How does a protein loop hold on to a surface that is greasy in one place and charged in the next? Hydrophobic side chains favor burial, but polar groups that give up their water need new partners. Our target, an RNA-binding S4 domain-containing protein from Raineyella, posed that problem where a helix, a strand and an acidic tail came together.

The target sequence: MQSTSGPRTPGQDPQDTPPGAADDPISSAADEQTIKLGQFLKWANLAESGAEARELVQGGYVRVDGEVETRRGRHLHVGQQVTLAYPGEDEITVVVEDL

The starting binder, a nanobody: EVQLVESGGGLVQAGDSLRLSCTASGRTFSDYNTAWFRQAPGKEREFVSVITWSGGYTDYADSVRGRFSISADSAKNTVYLQMNSLKPEDTAVYYCAVTNNRLVYTNVSERFFKHWGQGTQVTVSS

Numbering runs sequentially along each chain, with no antibody scheme. Every structure and binding outcome here was computed, and none was measured. The nanobody began with its CDR3 loop against the target's helical F40, W43 and A44, the neighboring N45 and L46, and the stretch from E91 to D98. Each variant was compared with the parent sequence, the best design up to that point.

## Variant 1: positions 103 and 105

We begin in CDR3, with L to F at position 103 and Y to V at position 105. L103 had rested against target F40, W43, A44 and V94, while Y105 contacted A44, I92 and V94 and hydrogen-bonded to the A44 backbone.

The variant was predicted to bind much more weakly, and no reliable complex emerged. Valine lacks tyrosine's reach and hydroxyl, which may have mattered, but the two mutations could not be separated.

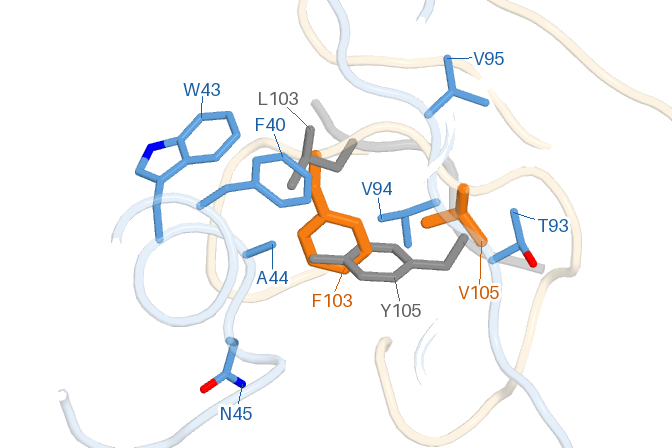
L103F and Y105V near target F40, W43, A44 and V94, with old side chains gray, new ones orange and target residues blue. Here and below, any dashes link polar atoms that lie close in one sampled model; the text counts only contacts that most of the models share.

## Variant 2: position 106

Next came T to V at position 106. The threonine had lain against target T93, pairing backbone to backbone and making a further hydrogen bond to that residue's main chain.

Predicted binding was weaker, and the binder's placement became uncertain. Valine has nearly the same shape, so the missing hydroxyl was the likely cost in this setting.

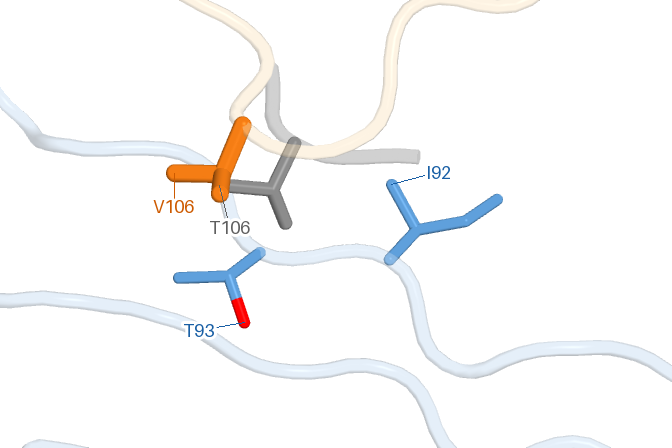
T106V beside target I92 and T93.

## Variant 3: positions 101 and 112

This variant combined N to Q at position 101 with F to M at position 112. N101 had leaned on target W43 and hydrogen-bonded to its backbone, and F112 had covered target N45, L46 and I92.

The pair was predicted to bind far more weakly, with no dependable pose. A longer amide might have overshot its partner, or methionine might have replaced the flat ring poorly.

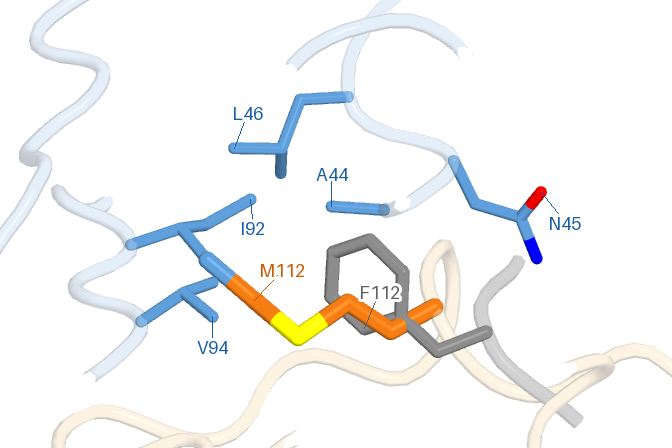
F112M among target A44, N45, L46, I92 and V94.

## Variant 4: positions 103 and 104

Here L to F at position 103 was joined by V to R at position 104. L103 had occupied the patch formed by target F40, W43, A44 and V94, whereas V104 only grazed target T93, V94, V95 and E97.

This design was predicted to bind more tightly and became the parent sequence. F103 kept the leucine's contacts and also reached target L99. R104 lay on target V95, paired with its backbone and formed a salt bridge with E97. Binder N100 and F112 also gained backbone hydrogen bonds, to target W43 and N45 respectively. Fuller hydrophobic packing and complementary charge both plausibly helped, though neither was tested alone.

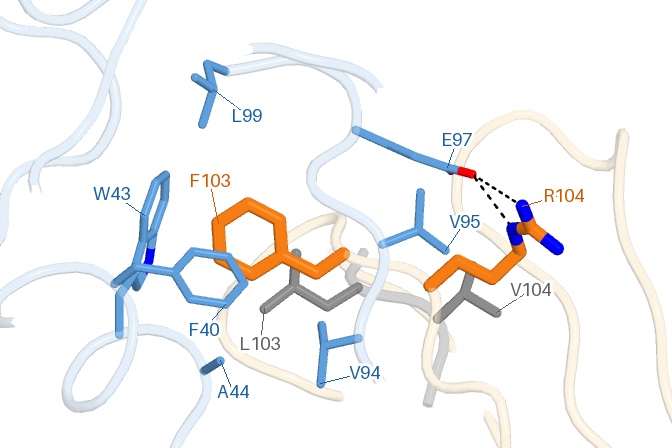
L103F and V104R with target F40, W43, A44, V94, V95, E97 and L99.

## Variant 5: positions 102 and 103

The mutations were R to K at position 102 and F to M at position 103. In the new parent, R102 only brushed target E97 and D98, while F103 sat on the hydrophobic patch.

The prediction was for weaker binding. K102 hardly met target E97. M103 gained target V96 but lost A44 and L99, and binder R104 no longer rested on V95. A flexible chain perhaps fitted the patch less well than a ring, although the lysine may have contributed.

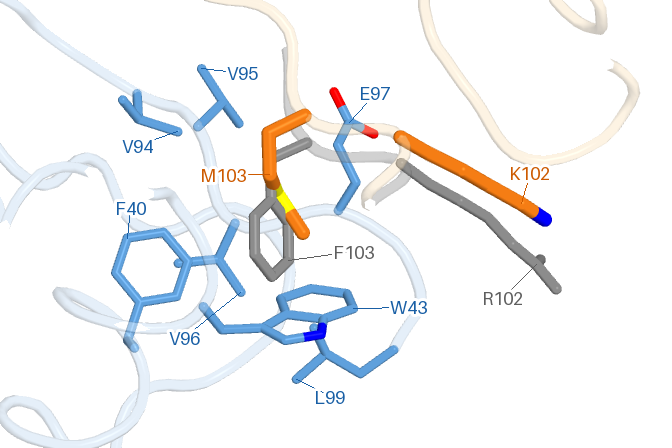
F103M and R102K near target F40, W43, V94, V96, E97 and L99.

## Variant 6: position 107

A single mutation followed, N to L at position 107, where the asparagine made only glancing contact with target E91 and I92.

The leucine variant was predicted to bind much more weakly and could not be placed with confidence. Such faint contacts did not explain so large a loss, though leucine could not offer a side-chain hydrogen bond to the nearby strand.

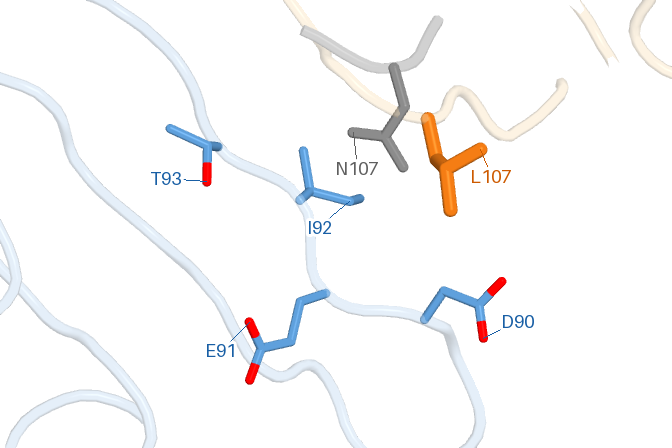
N107L beside target D90, E91, I92 and T93.

## Variant 7: positions 100 and 104

Now consider N to L at position 100 with R to Q at position 104. N100 had hydrogen-bonded to target W43 and N45, and R104 had engaged target V95 and E97.

Predicted binding fell sharply, leaving no trustworthy pose. Leucine removed a polar amide and glutamine removed the salt bridge's positive charge, so either could have been responsible.

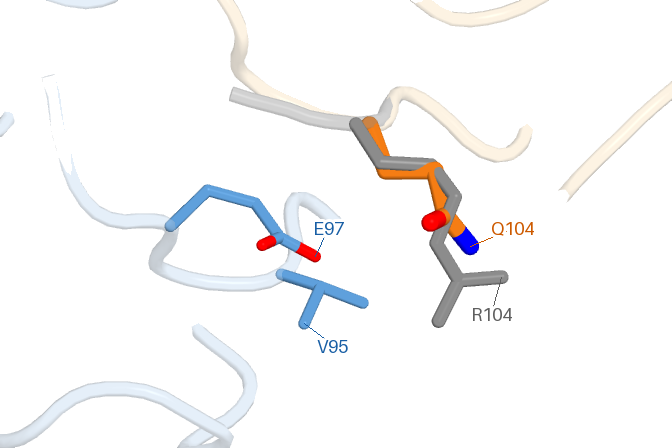
R104Q next to target V95 and E97.

## Variant 8: position 101

This time the only mutation was N to Y at position 101, replacing the asparagine that touched target W43 and bonded to its backbone.

Much weaker binding was predicted, without a settled complex. The large ring probably could not fit where a compact amide had approached the helix.

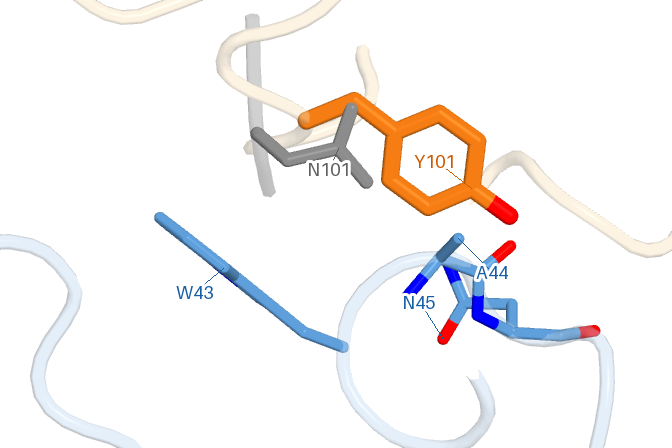
N101Y near target W43, A44 and N45, with the variant laid onto the earlier design's pose.

## Variant 9: positions 101 and 114

N to I at position 101 came with K to N at position 114. The parent's N101 had hydrogen-bonded to the backbone of target W43, and its K114 to target N45.

This variant, too, was predicted to bind far more weakly, and its pose was unresolved. Isoleucine has no side-chain donor, and asparagine has less reach than lysine, so both bonds may have suffered.

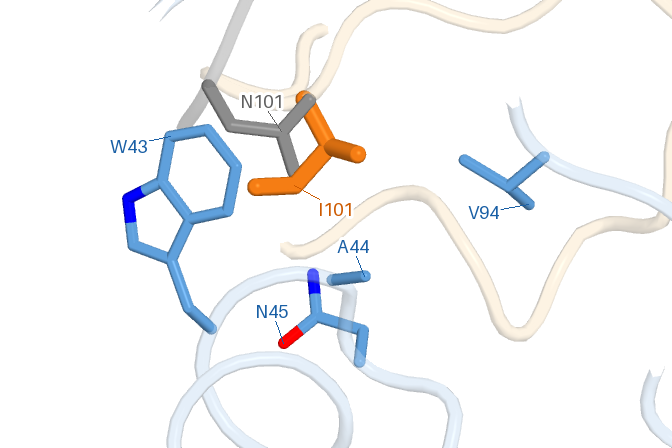
N101I beside target W43, A44, N45 and V94.

## Variant 10: positions 106 and 107

T to V at position 106 returned, together with N to T at position 107. T106 had made its hydrogen bonds to target T93, while N107 skimmed target E91 and I92.

The combination was predicted to bind more tightly, and it became the parent sequence. The pose shifted. V106 kept the packing and backbone pairing with target T93, while T107 contacted I92 and hydrogen-bonded to the T93 main chain through both backbone and side chain. The backbone bonds that binder N100 and F112 had gained were lost.

Why had valine fared differently before? T107 apparently took over the hydroxyl's job, although the earlier test also used a different parent.

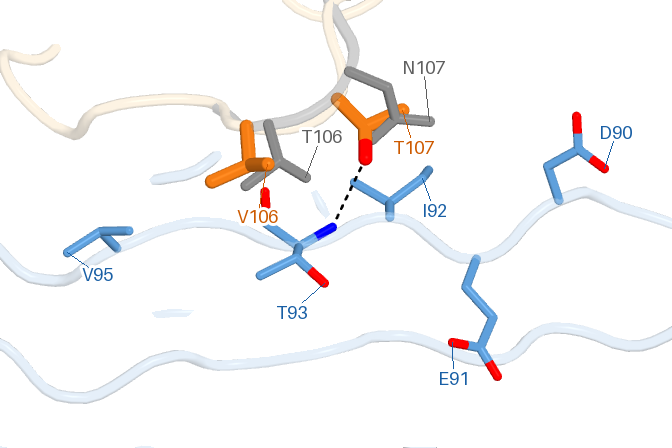
T106V and N107T along target D90, E91, I92, T93 and V95.

## Variant 11: positions 53 and 104

W to K at position 53, in CDR2, accompanied R to F at position 104. W53 had rested on target D98, and R104 had lain across target V95 and E97, forming its salt bridge.

The variant was predicted to bind much more weakly, and no convincing arrangement was found. As in variant 7, removing the arginine's charge was a plausible cause, but the loss of tryptophan packing confounded it.

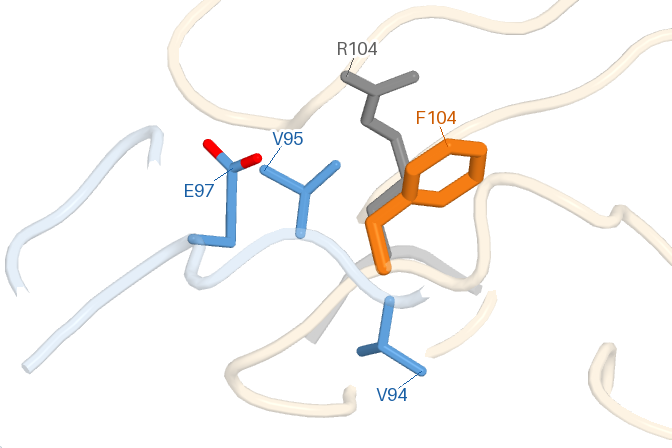
R104F near target V94, V95 and E97.

## Variant 12: position 102

R to G at position 102 removed a side chain that had only fringe contact with target D98.

Tighter binding was predicted, and the glycine was carried into the parent sequence. In a shifted pose, G102 paired its backbone with that of target E97. Binder T99 gained a hydrogen bond to target N45, while N100 left N45 to lie against W43 and bond to its backbone. Binder N101 lost its side-chain bond to W43, and T107 its packing on I92. Glycine's small size and flexibility probably let the main chain approach the target.

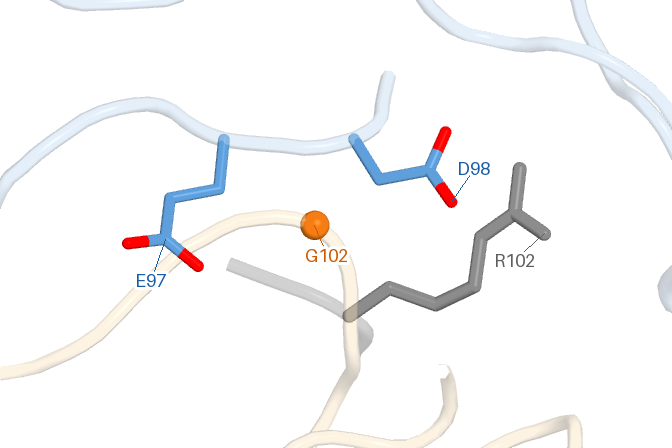
R102G beside target E97 and D98, with the old binder laid onto the new pose.

## Variant 13: positions 52 and 99

T to R at position 52, in CDR2, was paired with T to I at position 99. T52 had scarcely reached target E97, and T99 had hydrogen-bonded to target N45.

Binding was predicted to be far weaker. R52 did form a salt bridge with target E97, but I99 only grazed N45. The new charge pair may not have repaid the lost hydrogen bond.

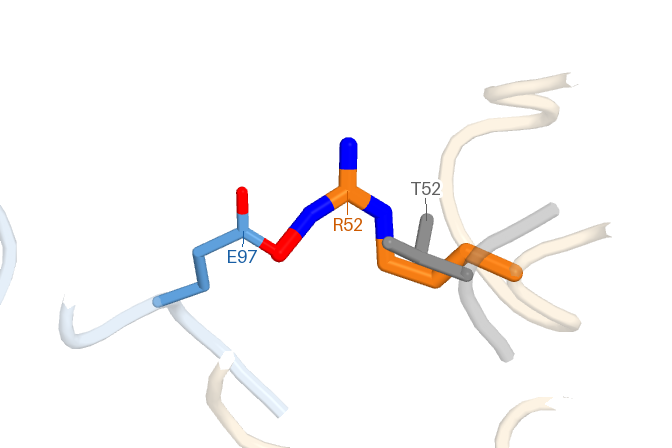
T52R next to target E97.

## Variant 14: positions 52 and 101

T to R at position 52 appeared again, now with N to G at position 101. T52 had been at the edge of target E97, and N101 now bonded to target W43 through its own backbone.

Again, the design was predicted to bind much more weakly. R52 lay against target E97, formed a salt bridge with it and bonded to the D98 backbone, while G101 preserved the bond to W43. These contacts did not account for the loss. Glycine might have loosened the loop.

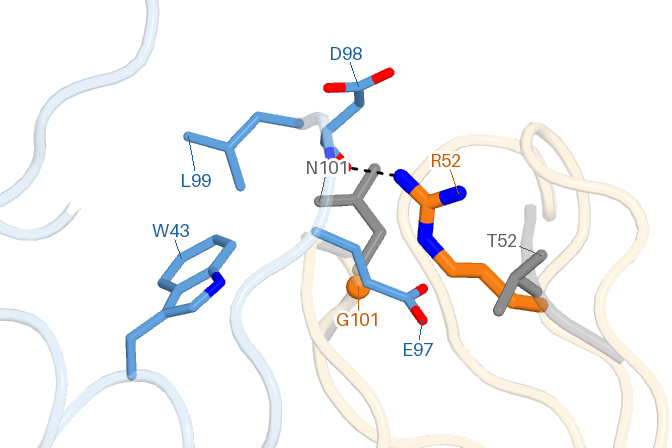
T52R and N101G with target W43, E97, D98 and L99.

## Variant 15: positions 55 and 99

Here we had G to K at position 55 and T to D at position 99. G55, in CDR2, had no persistent target contact, whereas T99 bonded to target N45.

Far weaker binding was predicted, and the complex was poorly defined. Aspartate may have been costly to bury near N45, or lysine may have strained a turn suited to glycine.

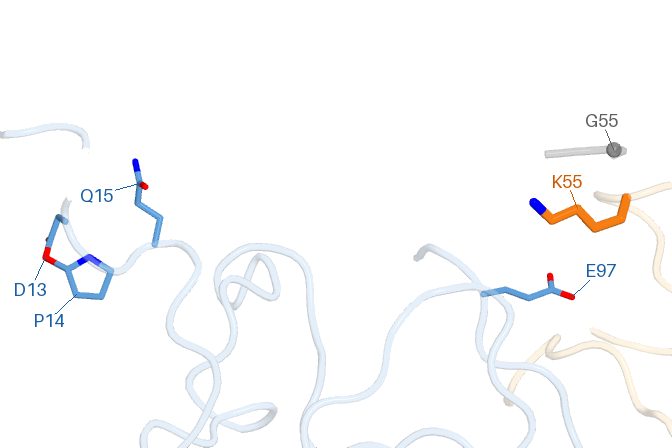
G55K with target D13, P14, Q15 and E97.

## Variant 16: position 52

T to R at position 52 was also tested alone, replacing the threonine that lightly touched target E97.

It was predicted to bind more weakly. R52 formed a salt bridge with target D98, and the pose moved. Binder N101 and R111 gained contacts with target W43 and N45 respectively, but T99 lost its bond to N45 and N100 its hold on W43. The arginine seemed to disturb a better arrangement. This loss was smaller than in variants 13 and 14, suggesting that the mutations at 99 and 101 had added costs of their own.

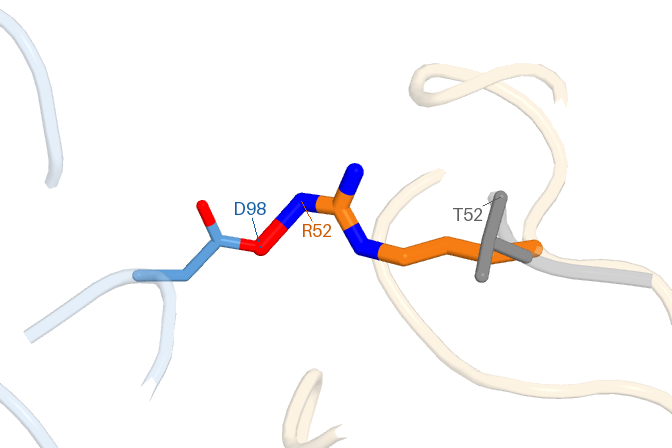
T52R beside target D98, with the old binder laid onto the new pose.

## What the predictions favored

The best design overall was variant 12: EVQLVESGGGLVQAGDSLRLSCTASGRTFSDYNTAWFRQAPGKEREFVSVITWSGGYTDYADSVRGRFSISADSAKNTVYLQMNSLKPEDTAVYYCAVTNNGFRYVTVSERFFKHWGQGTQVTVSS

It carried G102, F103, R104, V106 and T107, and was predicted to bind much more tightly than the starting nanobody, with a confidently modelled interface.

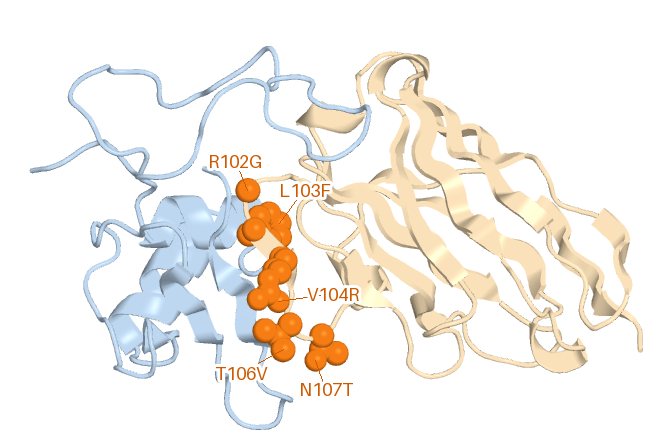
The final complex, with the target pale blue, the binder pale orange and side chains that differ from the start as orange spheres.

The predictions favored a CDR3 that combined hydrophobic packing with backbone pairing. Binder F103 supplied an aromatic ring for target F40, W43, A44 and V94, with binder Y105 on V94 and F112 on I92. Binder G102, R104 and V106 paired with the backbones of target E97, V95 and T93, and R104 added a long, positive side chain for E97. Valine at 106 was favored only in a design that also had threonine at 107.

Around target W43 and N45, the predictions preferred polar partners: compact T99, N100 and N101, supported by Y105 and K114. They argued against a bulky ring at binder position 101, leucine at 107 and arginine at 52, despite its extra salt bridge. Removing the charge at 104, the hydroxyl at 99 or the rings at 105 and 112 also looked unfavorable, although those mutations were only seen in combination with others.